The target was an NmrA family NAD(P)-binding protein from Nonomuraea.

Target sequence: MRADLDDEAGLRATFLETSFFYEMFIYAGLSPHRGPDGTATLTLPMGDSVMALVAAEDIGRTAYGIFHSGARFVGRTVGLAGTHATGDQLAALFAKVLGEPVVYRPMTHDQLRAADIPDAEELGNMFQFFTQAADTFVGNRDLDLIRTLNPRLQPLEDWLLTHRPRLQAAL

Starting minibinder: MLTPREIFQKLAKEGRDLARKLLRENGLPSDRVKKIRPRSAADDPDDEESSDFPPPIAIFIYFDEYPD

A model of the two together, with the target as the first chain:
Amino acid sequence: MRADLDDEAGLRATFLETSFFYEMFIYAGLSPHRGPDGTATLTLPMGDSVMALVAAEDIGRTAYGIFHSGARFVGRTVGLAGTHATGDQLAALFAKVLGEPVVYRPMTHDQLRAADIPDAEELGNMFQFFTQAADTFVGNRDLDLIRTLNPRLQPLEDWLLTHRPRLQAAL
Amino acid sequence: MLTPREIFQKLAKEGRDLARKLLRENGLPSDRVKKIRPRSAADDPDDEESSDFPPPIAIFIYFDEYPD
């Protein structure tokens, strides 16, 4: 993917490409909710894929770091993530923050498209893109590089702790 | 009520605004973070309309210290 972008003529810019925003757990209602048996359940259309996720605030911090690198990234794409995680790893992080067991339950992209949330079809399409291109998408988001550019890069656990009251209320 | 696309665009804009704020706070030209937009078919003129949702937001970071 990155090599294909090296052919864009005349660009005097760096593309900073984001990933799944942590904030979507709250704004799109994708955090754990109690299932019929009372178990906190994280239901996402990730299958067993790894996803790249990031706090939106880290866009600005990482862009700032890219400017400080000078010419290193001119004409290049930098992929941004704060965390790589499977659904099971996400559920484990939620369990740690919420203080109770959380199970990951995969769903299909079509099931998400049918969910009772605004424009669920776009959300299902977004997850389909992330999961179908996961190897490339995750592989182009090098966490060690990003930490060099942004020493304050937020791990998902820290972000979840900051937002624990909202996540607890959504159960 | 915002759609998932509108939420993404809003959050990406907030990220650009923070980048500009950090540049100003450190005495650097804040206009170097010029544009936030979704990556589109216009960025790759050979790309056909095949995706229902574009990749996450690309942020152009422009350096004026290089020759035009």

All structures and outcomes here came from computation, and no affinity was measured.

The first design carried R16->F and was predicted to bind about as strongly as the start, which remained the running best. R16, in the binder's helix, only grazed target I59, and phenylalanine found no steady partner, so there was apparently little to lose or gain.

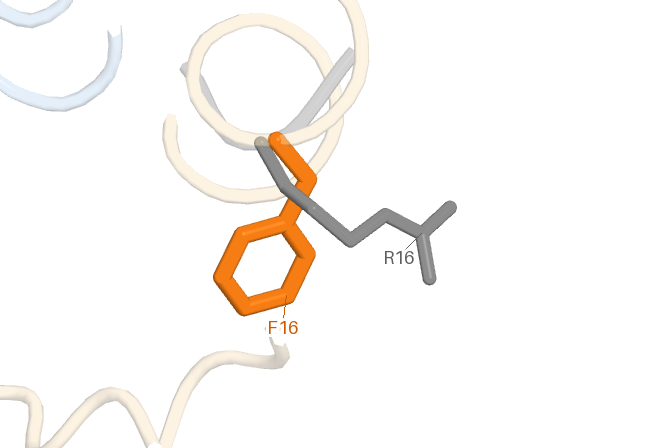
R16->F, with the old side chain gray and the new one orange; target residues, blue in close-ups, are too distant to appear here. Each close-up shows one of several predicted models, with close polar atoms joined by dashes; the description keeps to bonds found in a majority of the models.

The mutations F53->L, F63->T and Y66->R left predicted binding about as it was and were not kept. In the binder's loops, L53 traded target M126 for Q128 and F129, while T63 lost target V74 but gained I66 and a backbone hydrogen bond to R12. These exchanges may have balanced out. Position 66 contributed little with either residue.

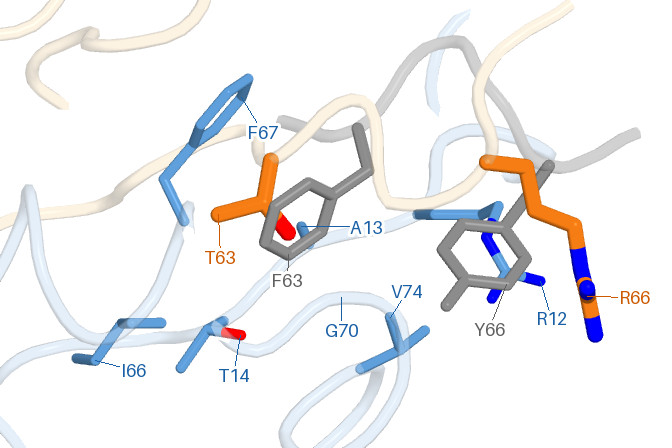
F63->T and Y66->R near target R12, I66, F67 and V74.

When L2->I, R5->L, I7->Q and G15->V were applied, modelled binding weakened, and the design was dropped. No reliable pose emerged, so the new contacts were unknown. The mutations removed the charge that paired with target E122, made a hydrophobic contact with target M24 and Y27 polar, and added bulk where the helix met target G60. Any of these could have mattered.

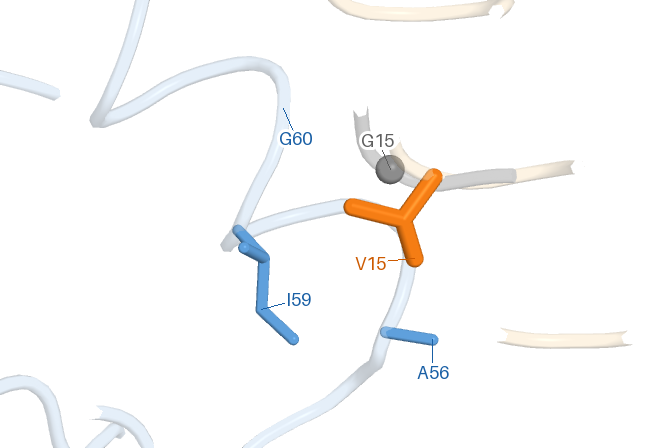
G15->V beside target A56, I59 and G60.

The binder bearing I7->V was expected to stick about as well as the running best and was not kept. The shorter hydrophobic side chain still reached target M24 and Y27 from the helix. Binder G15 lost its backbone hydrogen bond to target G60 at no evident cost.

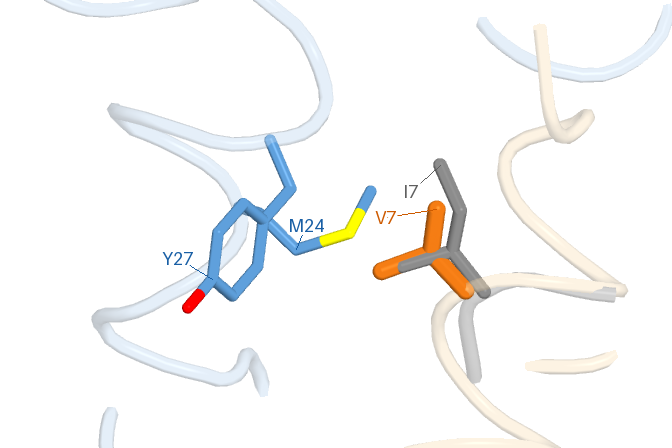
I7->V against target M24 and Y27.

Following R32->Q, F60->Y and Y62->R, the binder was predicted to hold about as tightly, so the start remained the running best. Q32 preserved the loop's contact with target F67. On the binder's strand, Y60 exchanged target F15 for L11 and A13, and position 62 stayed marginal. These sites seemed to accept polar groups.

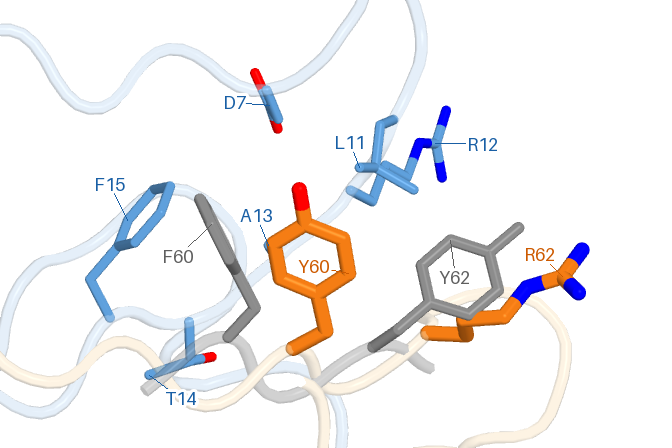
F60->Y and Y62->R near target L11, R12, A13 and F15.

After V33->L, computed affinity was about the same, and the mutation was not kept. This binder loop position had no steady partner, and the longer leucine only brushed target A63, probably too lightly to help.

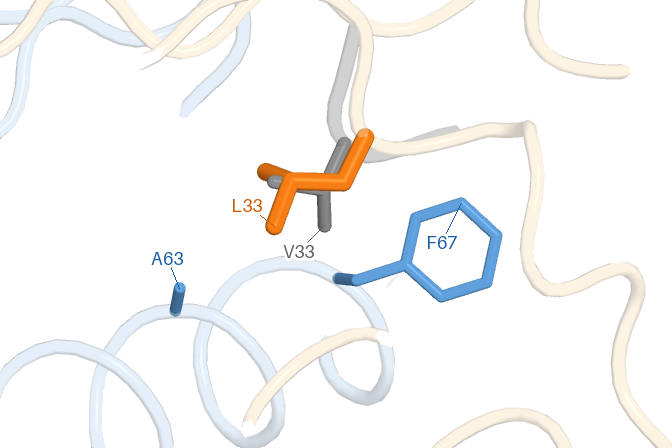
V33->L near target A63 and F67.

The next design combined P56->I, F60->K and Y62->E. It was predicted to bind more strongly and became the running best. I56 retained the loop's contacts with target F129 and F137 and added E17. K60 lay against target A13 as well as F15, plausibly using its long aliphatic stem, while E62 remained peripheral. Binder P55 also gained contact with target M126. Broader packing may explain the gain, but no mutation was isolated.

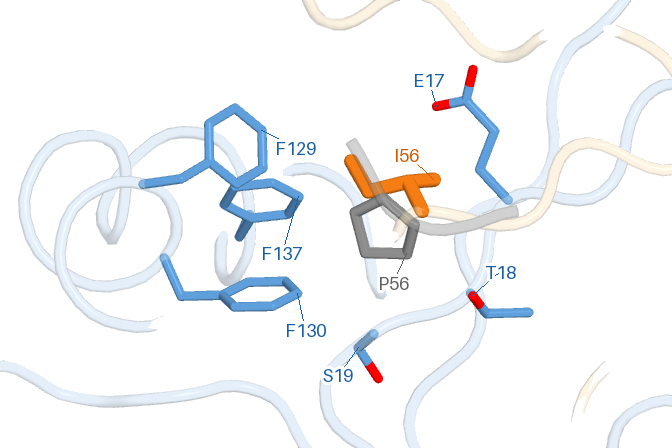
P56->I among target E17, F129, F130 and F137.

The effect of P4->R, G15->M and I59->L was to weaken predicted binding, and they were discarded. R4 formed a salt bridge with target E122, but binder R5 lost its own. M15 pressed against target F21, A56 and I59, while binder F8 lost target M24 and M126, suggesting that the added bulk unseated the helix. L59 kept the strand's backbone hydrogen bond to target L16.

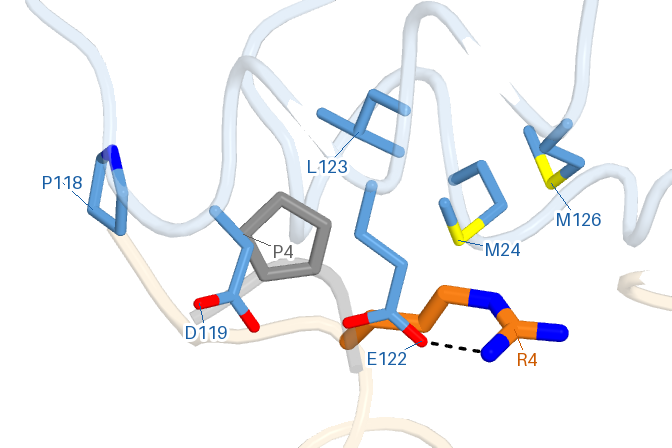
P4->R near target D119, E122 and L123.

When P55->F was applied, modelled binding strengthened greatly, giving a new running best. Proline in this binder loop already touched target M126 and F130. Phenylalanine kept both and reached target E122. The large ring probably covered this methionine and aromatic patch more fully, and the gain could be assigned to this single mutation.

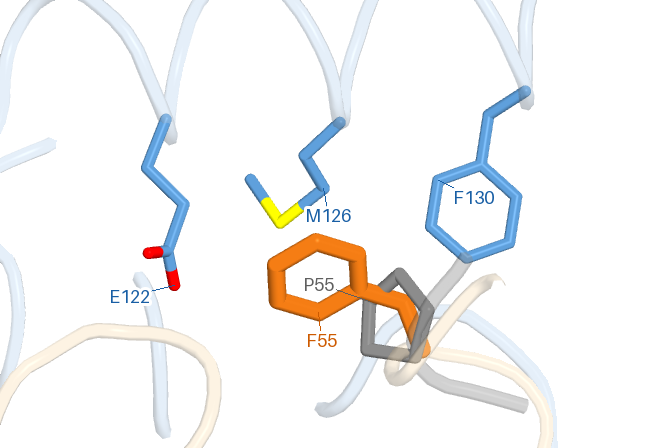
P55->F against target E122, M126 and F130.

The binder bearing G15->K, L18->M and I36->T was expected to stick far worse than the running best and was dropped. K15 met target A56, E57 and I59 but lost the backbone hydrogen bond to G60. One helical turn away, M18 lost leucine's packing on target E57 and G60, again suggesting a displaced helix. In the loop, position 36 switched from target D4 to F15.

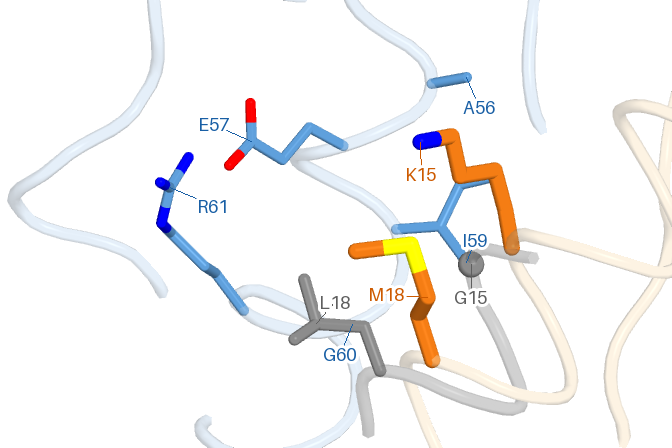
G15->K and L18->M near target A56, E57, I59 and G60.

Following R5->E, F53->V and F63->W, the binder was predicted to hold less tightly, and none was kept. E5 replaced a salt bridge to target E122 with two neighboring negative charges, a plausible penalty. V53 lost target M126. W63 kept phenylalanine's contacts and added a hydrogen bond to target T14, although binder I61 lost target F67.

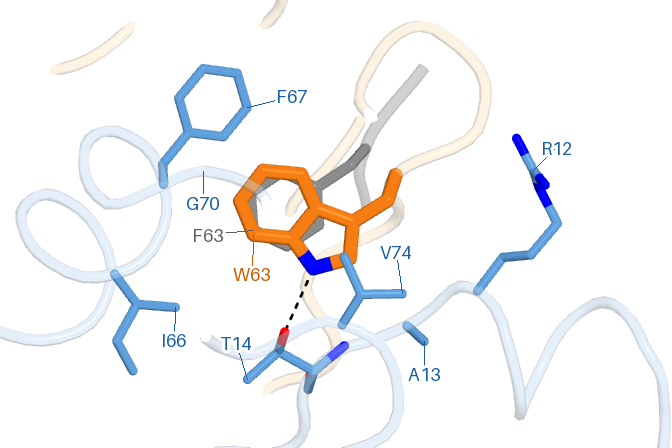
F63->W among target R12, T14, I66, F67 and V74.

After R5->E, L28->F, F55->V and E62->R, computed affinity was far lower, and the design was discarded. The pose shifted, and E5 again faced the like charge of target E122. V55 retained only target M126, giving up E122 and F130, which probably undid the benefit of the ring. F28 reached target Y64, but binder N26 lost its hydrogen bond to that tyrosine. R62 stayed marginal.

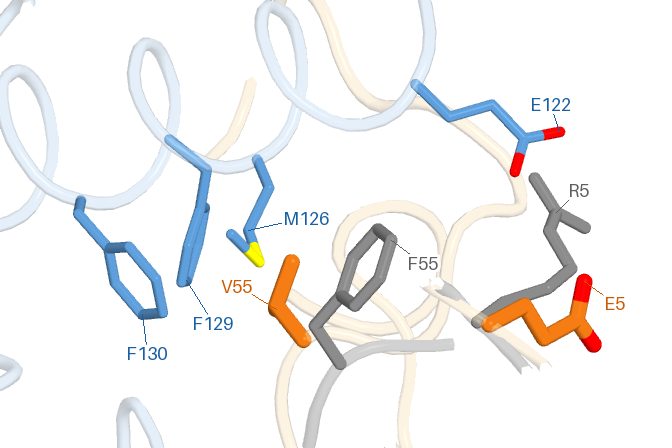
F55->V and R5->E near target E122, M126, F129 and F130.

A design with A12->I, L28->F and D64->G was predicted to bind more weakly than the running best and was not kept. I12 added helix contacts with target T18 and F21, while binder F8 lost target F20. As before, F28 touched target Y64 and binder N26 lost its hydrogen bond there, so the ring may have intruded on that pairing. Position 64 only skimmed target R12 in either form.

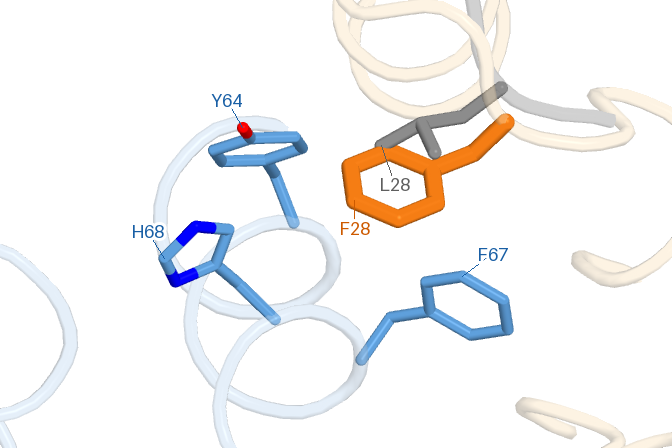
L28->F beside target Y64, F67 and H68.

Together, I7->L, R32->K, I57->Y and A58->V strengthened predicted binding and became part of the running best. L7 still lay on target M24 and Y27, K32 on target F67, and Y57 preserved the backbone hydrogen bonds to target T18. V58, a branched residue suited to strands, now packed against target F15, and binder R39 regained a salt bridge with target E17. Either addition could have helped, though neither was tested separately.

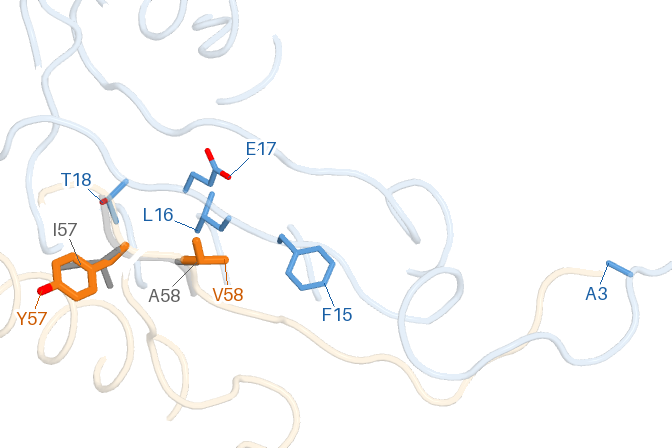
I57->Y and A58->V along target F15, L16, E17 and T18.

When A19->L, L23->D, F53->I and D68->I were applied, modelled binding weakened sharply, and the design was dropped. D23 gave up leucine's packing on target Y64 and F67, placing a charge by an aromatic surface poorly suited to it. L19 contacted target A63 and Y64 instead of G60, possibly crowding the helix. I53 kept target F129, and the terminal I68 made only glancing contact.

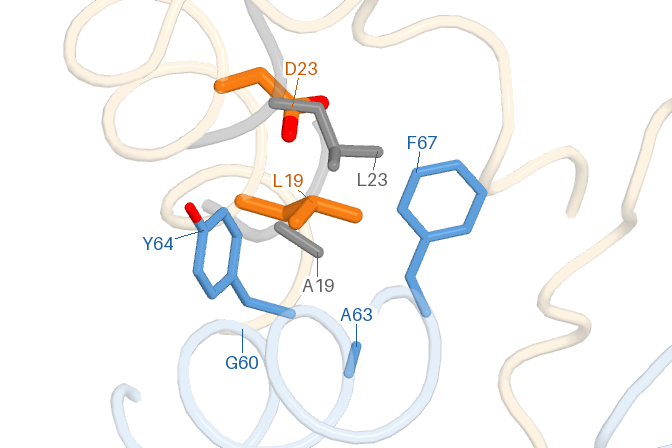
A19->L and L23->D near target G60, A63, Y64 and F67.

The binder bearing G15->I alone was expected to stick far worse than the running best and was not kept. Isoleucine touched target F21, A56 and I59, but the backbone hydrogen bond to target G60 disappeared, and binder P4 and R5 lost their hold on target E122. Even a hydrophobic side chain seemed to prevent the close approach that glycine allowed.

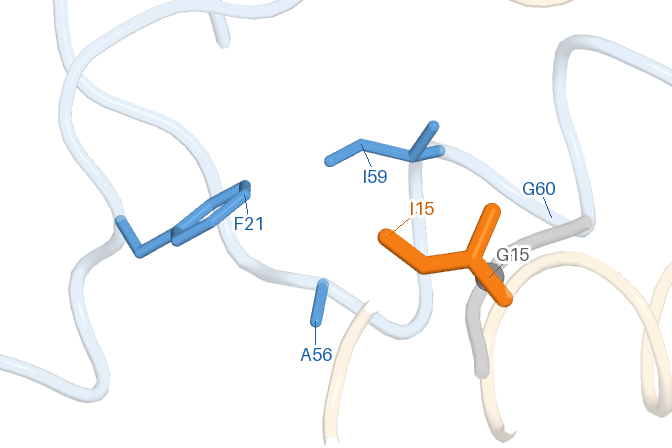
G15->I against target F21, A56, I59 and G60.

Following I56->G, V58->A, I61->V and F63->Q, the binder was predicted to hold far less tightly, and all were discarded. G56 lost target F129, F130 and F137, and A58 lost target F15. Q63 hydrogen-bonded to target T14 but left I66 and F67, while V61 kept its partners. Backbone pairing persisted at 61 and 63, so lost hydrophobic packing was the likelier cause.

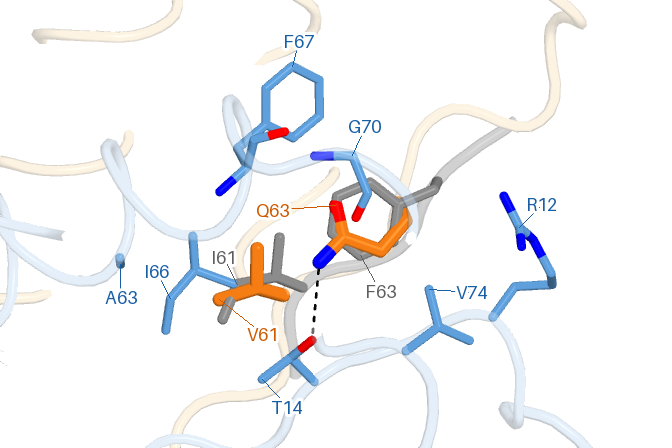
F63->Q and I61->V near target T14, A63, I66, F67 and V74.

After G15->D, computed affinity was far lower, and the running best stood. Aspartate touched target I59, the backbone hydrogen bond to target G60 was lost, and binder F8 left target F20. Burying a charge may have added a penalty, but valine, methionine, lysine and isoleucine had also appeared here only in losing designs, pointing to lack of room as the shared problem.

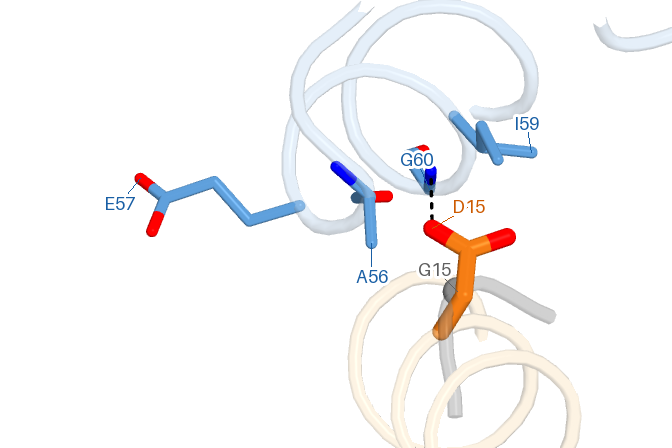
G15->D near target A56, E57, I59 and G60.

The best design overall carried I7->L, R32->K, P55->F, P56->I, I57->Y, A58->V, F60->K and Y62->E. It had a confidently modelled interface and was predicted to bind far better than the start.

Final sequence: MLTPRELFQKLAKEGRDLARKLLRENGLPSDKVKKIRPRSAADDPDDEESSDFPFIYVIKIEFDEYPD

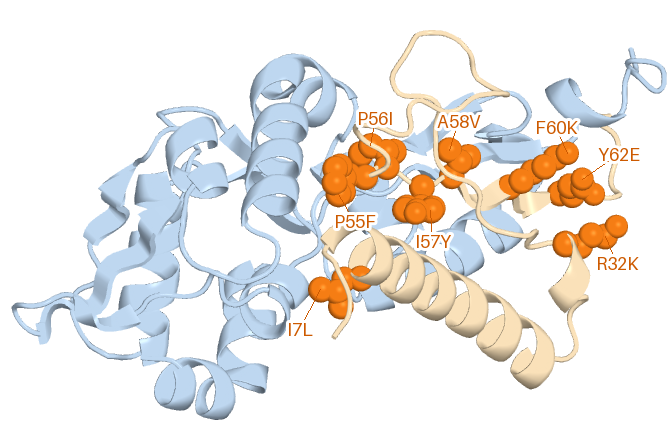
The final complex, with the target pale blue, the binder pale orange and side chains that differ from the start as orange spheres.

The predictions favored a binder with a closely seated hydrophobic helix. Binder L7, F8 and L11 covered the region around target F21, M24 and Y27, and L18, L22 and L23 continued toward target Y64 and F67. Between them, position 15 needed glycine opposite target G60, the clearest restriction seen.

The predictions also favored an aromatic ring at binder 55 against target M126 and F130, supported by a hydrophobic residue at 56 on target F129 and F137. Binder 57, 59, 61 and 63 paired through their backbones with target T18, L16, T14 and R12, while V58, I61 and F63 supplied nonpolar packing. Binder 16, 32, 33, 60 and 62 were more permissive.

The main thing to avoid was added bulk at binder 15. Evidence from combined mutations also argued against a negative charge at 5 or 23, phenylalanine at 28, and smaller side chains at 55, 56 and 58.